User: The target is a type II toxin-antitoxin system PemK/MazF family toxin from Streptosporangiales: MKAFIRKGGVYYVSDRSLTMPPNDQRNLHPRRPVVVLSGDAKNQQLDWDLLYVAPLSTATTLKTEYCVKLAQGTANLPSKCWVRTVCAQPFLKEELGDYLGQLPPQLVALIEDNLFAYLGLVD

The starting minibinder is: EPNFSKEEAKRRFEGLDGDLKRRFEAYVDKAAKKAKTTRKAGVIFDEIPDKLDAEIRKESGLSYADLYQLFVDLWAERRQ

Predicted starting complex, target first:
């Protein structure tokens, strides 16, 4: 049971709890890793229920220029995968599953840069 | 995985087999020509073949995040 949620932490969640287009065409897995992007002040506030997370995927068919590649073993990930940055979304803390590992700050910053580019805030 | 200083990461990179260094630097040079921002340099970093990335990390002891930071640091130096 997890006692502590951190920005850059990678956790398994139920795949059914995520919005990831195309929802009606993707193969559902028993679980999928997500990375927490929300800040630790709210992540660790007991009476705050929400996180912001981005799902990870091994599939390349929906990869965009905003995805971030993660090598196998990064944050204890079992295989190479891509952070689906544009699918960043709110997520309930109570639905967060087992902790897998931690992304180093440099990779979190790259995800944030790509999210900002998607939002039109930077190039 | 270790998170090395810029200086230690450069020393480990400089100690690599020359073929590995040259192949990695080709991507740095591509980024120096094409990328105006760290984000766009990161897009080119992601193009590095998995086998090359893995060989460099095995030989140098750098983590994936260390290698990314090294790439960005070299890109920043060479675009000047």
């Amino acid at each position: 049971m997890k006692a502590f949620i951190r920005k850059g932490g990678v956790y398994y969640v139920s795949d059914r709890s995520l919005t990831m287009p195309p929802n009606d065409q993707r193969n559902l897995h028993p679980r999928r890793p997500v990375v927490v992007l929300s800040g630790d002040a709210k992540n660790q506030q007991l009476d705050w229920d929400l996180l912001y997370v981005a799902p990870l995927s091994t599939a390349t068919t929906l990869k965009t220029e905003y995805c971030v590649k993660l090598a196998q073993g990064t944050a204890n990930l079992p295989s190479k995968c891509w952070v689906r940055t544009v699918c960043a979304q709110p997520f309930l803390k109570e639905e967060l599953g087992d902790y897998l590992g931690q992304l180093p700050p440099q990779l979190v910053a790259l995800i944030e840069d790509n999210l900002f580019a998607y939002l039109g805030l930077v190039d | 995985e270790p998170n090395f200083s810029k200086e230690e990461a450069k020393r480990r990179f400089e100690g690599l087999d020359g073929d590995l260094k040259r192949r990695f630097e080709a991507y740095v040079d591509k980024a120096a020509k094409k990328a105006k921002t760290t984000r766009k340099a990161g897009v080119i970093f992601d193009e590095i073949p998995d086998k090359l990335d893995a060989e460099i990390r095995k030989e140098s002891g750098l983590s994936y995040a260390d290698l990314y930071q090294l790439f960005v640091d070299l890109w920043a130096e060479r675009r000047q």

How does it sit on the target?

Model: All structures and effects on binding here are computed, not measured. Binder residues Tyr64, Ala65 and Tyr68 cover a largely hydrophobic target patch that includes Leu70, Leu107 and Leu110. Binder Arg39 forms a salt bridge with target Glu65, as binder Asp50 does with target Lys69 and Lys80. Binder Asp46 and Asn3 hydrogen-bond to target Lys69 and Gln106, respectively.

User: Does K10A with Y68F improve binding?

Model: No, predicted binding is far worse. Binder Lys10 has no steady target contact, while Tyr68 rests against target Gln106, Leu107 and Leu110. Phenylalanine keeps the ring but lacks the hydroxyl. The mutant has no reliable placement, and this pair alone cannot separate the two changes.

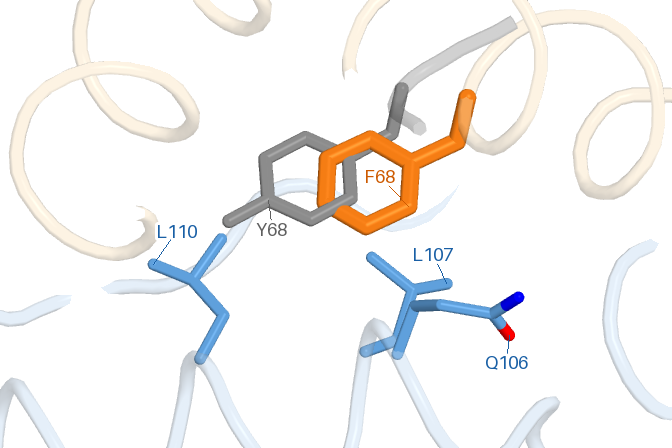
Y68F beside target Gln106, Leu107 and Leu110, with the old side chain gray, the new one orange and target residues blue. These views use one predicted model apiece and draw its polar contacts as dashes; the discussion ignores those that don't recur across predictions.

User: Should I prioritize K40E with Y68L?

Model: No, expected binding falls sharply, and the pose becomes uncertain. Leucine may cover the target's leucines less well than the tyrosine ring does. Binder Lys40 has no stable partner, but its charge reversal could also contribute.

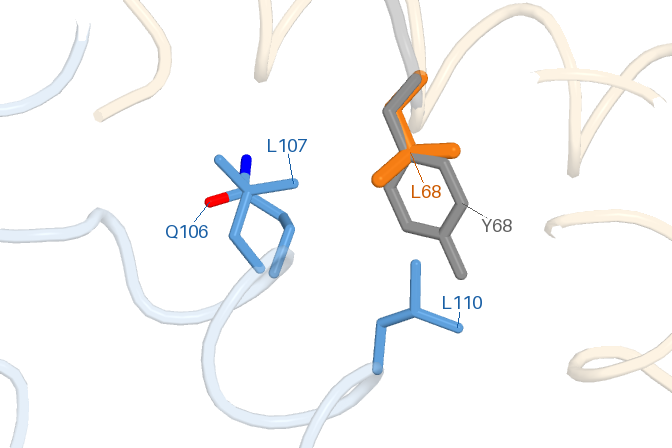
Y68L overlaid on the earlier pose, near target Gln106, Leu107 and Leu110.

User: Do N3Q, K10I and K40E together do anything to binding?

Model: Yes, they greatly weaken predicted binding. Of the original binder residues, only Asn3 has a steady contact, its hydrogen bond to target Gln106. Longer glutamine might misplace that bond, but without a dependable pose the cause stays open.

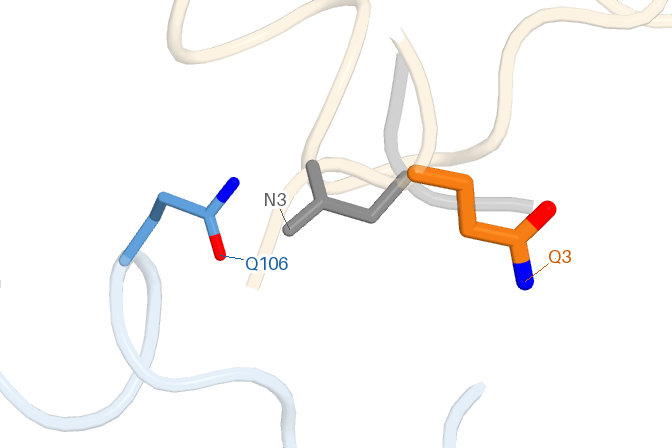
N3Q overlaid on the earlier pose, near target Gln106.

User: Would you expect R39K, D46P and R57K to destabilise the complex?

Model: Yes, severe destabilisation is predicted, with no clear binding mode. Lysine keeps the charge of binder Arg39 but lacks its broad guanidinium group. Proline removes the carboxylate and backbone NH of binder Asp46, possibly disrupting bonds to target Lys69. Binder Arg57 only grazes target Ala71. No single change can be blamed.

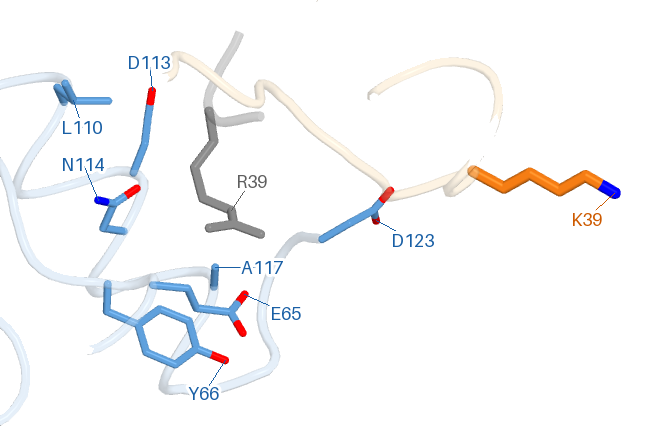
R39K overlaid on the earlier pose, near target Glu65, Asp113 and Asn114.

User: Compared with the current lead, does E25D bind better?

Model: No, predicted binding is on a par. Neither acidic side chain steadily contacts the target, and binder Asp46 loses its packing against target Trp82 at little apparent cost. The starting design remains the lead.

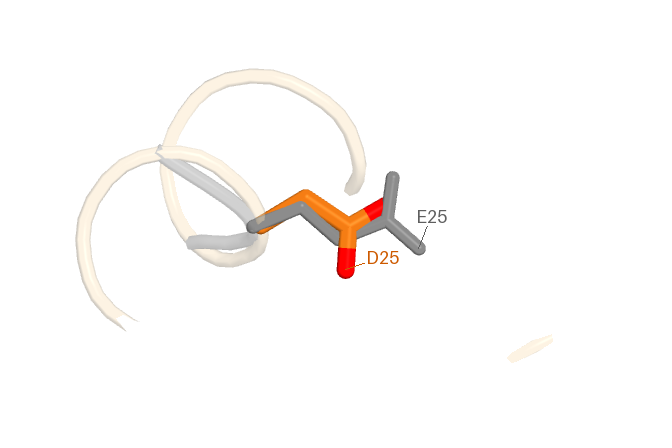
E25D, with no target residue close enough to draw.

User: Does Y68F alone improve binding?

Model: No, modelled binding is worse and the placement uncertain. Only the hydroxyl is removed, so it presumably helps seat the ring against target Gln106, Leu107 and Leu110, though no hydrogen bond is seen to explain this.

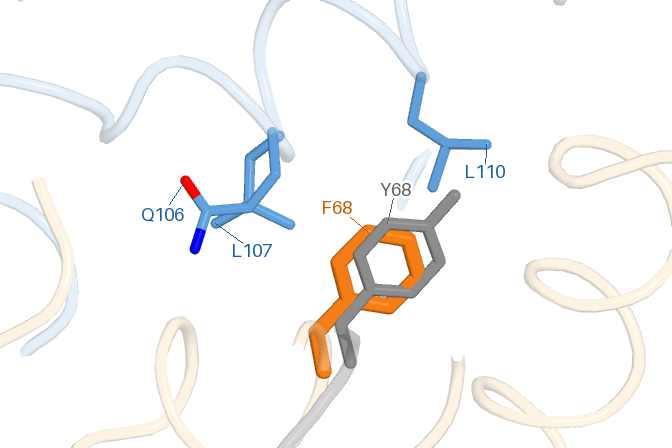
Y68F beside target Gln106, Leu107 and Leu110.

User: Should Y64L be a priority to make?

Model: No, predicted binding drops steeply. Binder Tyr64 hydrogen-bonds to the backbone of target Lys69 and nestles against that residue, Leu70, Ala71 and Leu107. Leucine offers neither ring nor hydroxyl, which may be why the mutant finds no convincing pose.

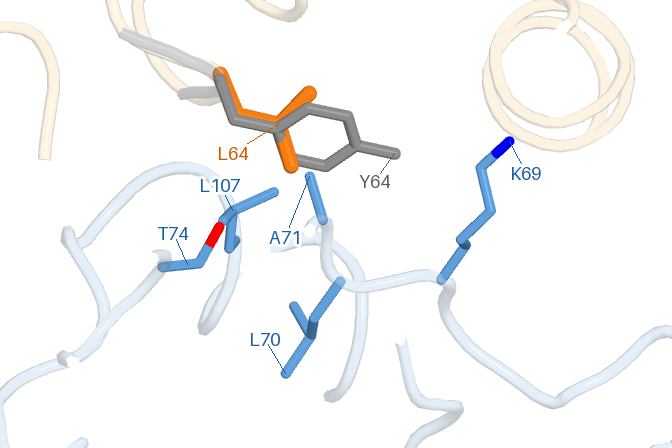
Y64L overlaid on the earlier pose, near target Lys69, Leu70 and Leu107.

User: Does N3H with T37K affect binding at all?

Model: Yes, computed binding is much weaker. Binder Asn3 bonds to target Gln106, while binder Thr37 only brushes target Asp123. Histidine may replace the amide poorly, but the mutant cannot be placed reliably, and either change could be responsible.

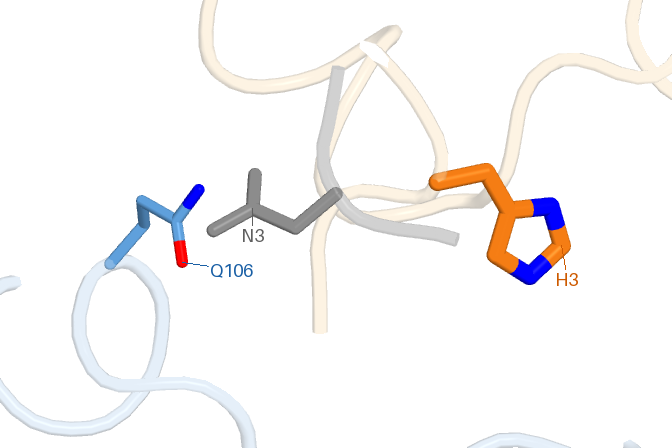
N3H overlaid on the earlier pose, near target Gln106.

User: Would T38V, G42S and V43R destabilise the complex?

Model: No, it is predicted to be stabilised, and this mutant becomes the current lead. Binder Val43 scarcely reaches target Glu65, whereas the long, positive arginine lies against it and forms a salt bridge. Binder Ser42 adds packing against target Leu110, and binder Val38 newly skims target Asp113. Together these gains seem to outweigh the loss of binder Asp46's hydrogen bonds to target Lys69 and binder Arg39's packing against Asp113.

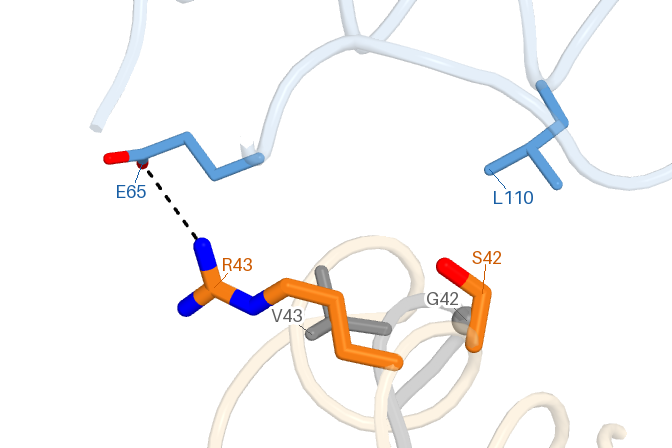
V43R and G42S beside target Glu65 and Leu110.

User: Against the current lead, does the E1H, D46Q and Y64W mutant bind better?

Model: No, expected binding declines. Binder His1 gives up Glu1's hydrogen bond to the backbone of target Thr74 and only grazes target Pro104 and Pro105. Binder Gln46 gains a bond to the backbone of target Lys69, and binder Trp64 keeps one but loses contact with target Leu70. The larger ring may fit less well, though its effect is not isolated.

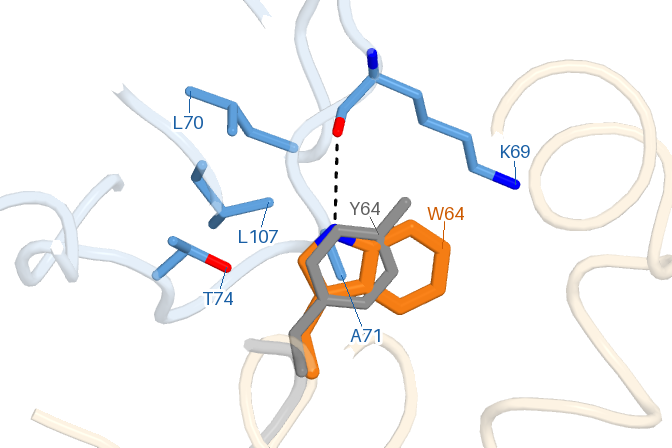
Y64W beside target Lys69, Leu70, Ala71 and Leu107.

User: Does P2K with L20K improve binding?

Model: Yes, predicted binding improves, and both changes are carried forward. Neither binder position steadily touches the target before or after, so the contacts do not explain the gain.

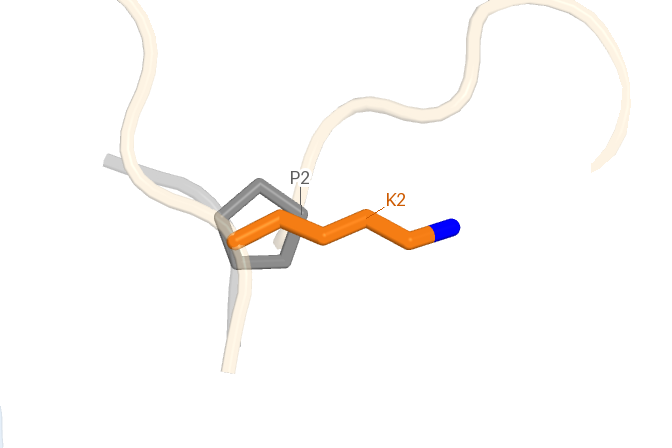
P2K, with no target residue close enough to draw.

User: Should I prioritize R43K?

Model: Yes, modelled binding rises, making this the current lead. Binder Arg43's salt bridge with target Glu65 gives way to hydrogen bonds from lysine to target Asn114 and the backbones of Glu65 and Cys67. The compact ammonium group probably suits this cluster of acceptors, outweighing a lost bond between the backbone of binder Ala65 and target Gln106.

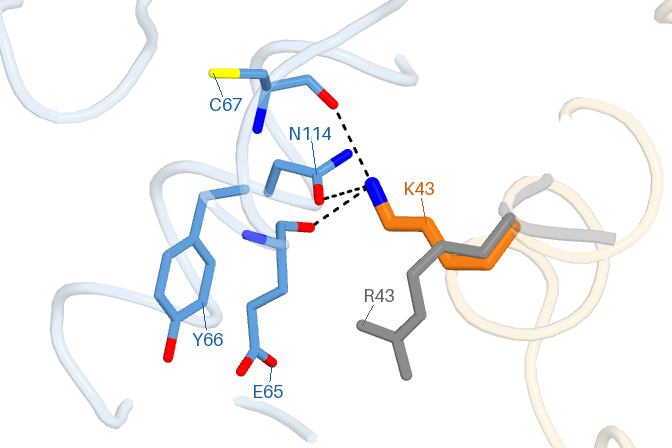
R43K beside target Glu65, Cys67 and Asn114.

User: Does R39N with K40E do anything to binding?

Model: Yes, it is predicted to weaken binding greatly. In the current lead, binder Arg39 pairs with target Glu65, lies along Asp113, Asn114 and Ala117, and bonds to the backbone of Asp123. Short, neutral asparagine makes only a hydrogen bond to Asn114, while binder Lys43 loses its own bond there. Binder Glu40 also loses Lys40's faint contact with Asp123. Both changes remove positive charge near an acidic surface, a plausible cause.

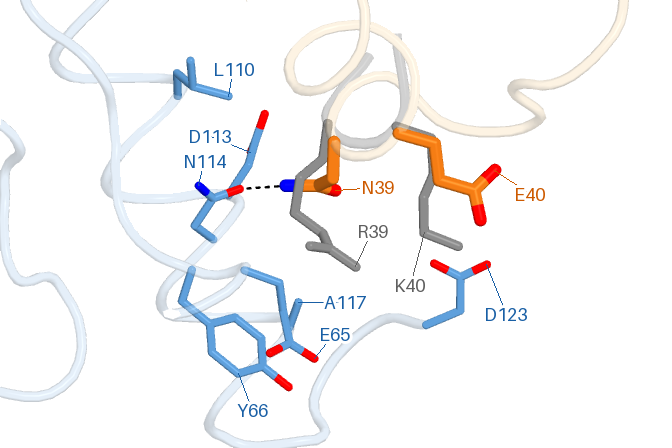
R39N and K40E beside target Glu65, Asp113, Asn114 and Asp123.

User: Would you expect R39N, D46L and Y68L to destabilise the complex?

Model: Yes, the predicted loss is large, and no trustworthy pose emerges. The mutant replaces the binder's arginine at target Glu65, its aspartate at target Lys69 and its ring at target Leu107 and Leu110. Charge pairing and packing may both suffer.

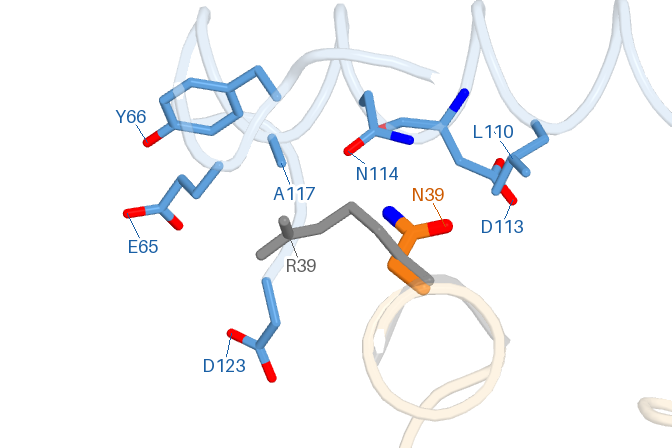
R39N overlaid on the earlier pose, near target Glu65, Asp113 and Asn114.

User: Compared with the current lead, does K43R with V72I bind better?

Model: No, computed binding declines. Binder Arg43 merely rests against target Glu65, without lysine's hydrogen bonds, and binder position 72 has no steady contact either way. Given the result for R43K alone, the reversal is the likelier cause.

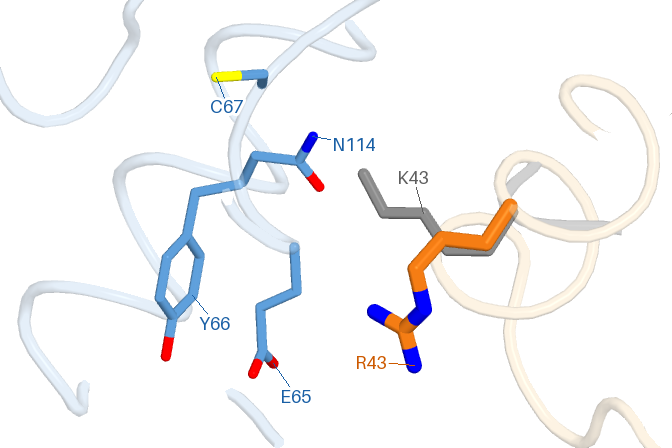
K43R beside target Glu65, Cys67 and Asn114.

User: Does N3W with Y64D improve binding?

Model: No, predicted binding is far worse, with the pose unresolved. Aspartate puts a charge where binder Tyr64 meets target Leu70 and Leu107, probably a poor match. Binder Asn3 only brushes target Pro104 and Gln106 in the current lead, but bulky tryptophan could also interfere.

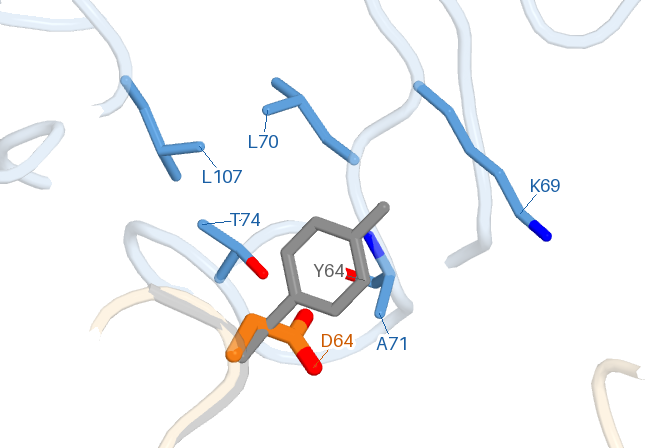
Y64D overlaid on the earlier pose, near target Lys69, Leu70 and Leu107.

User: Which design is best overall?

Model: The one carrying P2K, L20K, T38V, G42S and V43K has a confidently modelled interface and is predicted to bind far better than the start: EKNFSKEEAKRRFEGLDGDKKRRFEAYVDKAAKKAKTVRKASKIFDEIPDKLDAEIRKESGLSYADLYQLFVDLWAERRQ

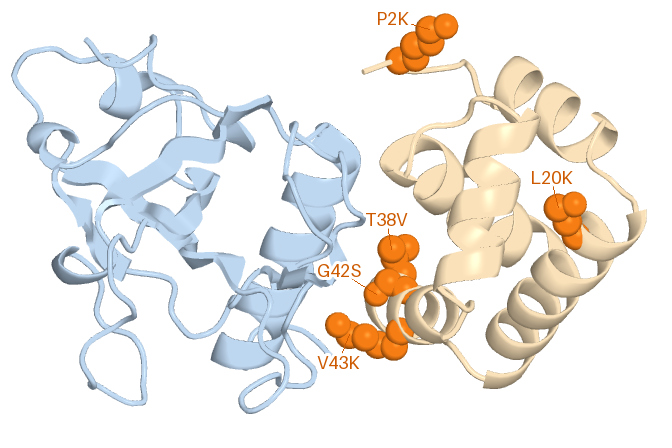
The final complex, with the target pale blue, the binder pale orange and changed side chains as orange spheres.

User: What does this target want from a binder?

Model: The predictions favor tyrosines at binder positions 64 and 68, covering target Leu70, Leu107 and Leu110, with Tyr64 also bonding to the backbone of target Lys69. They favor long, positive side chains near target Glu65: arginine at binder position 39 and lysine, ahead of arginine, at 43.

Small binder residues Ser42 and Ala65 add packing, and binder Asp46 and Asp50 meet the target's lysines, though none is tested alone. The predictions argue against leucine at binder position 64 and phenylalanine at 68. Less directly, combined changes caution against other replacements of those tyrosines, replacing binder Asn3, or removing positive charge from binder positions 39 and 40.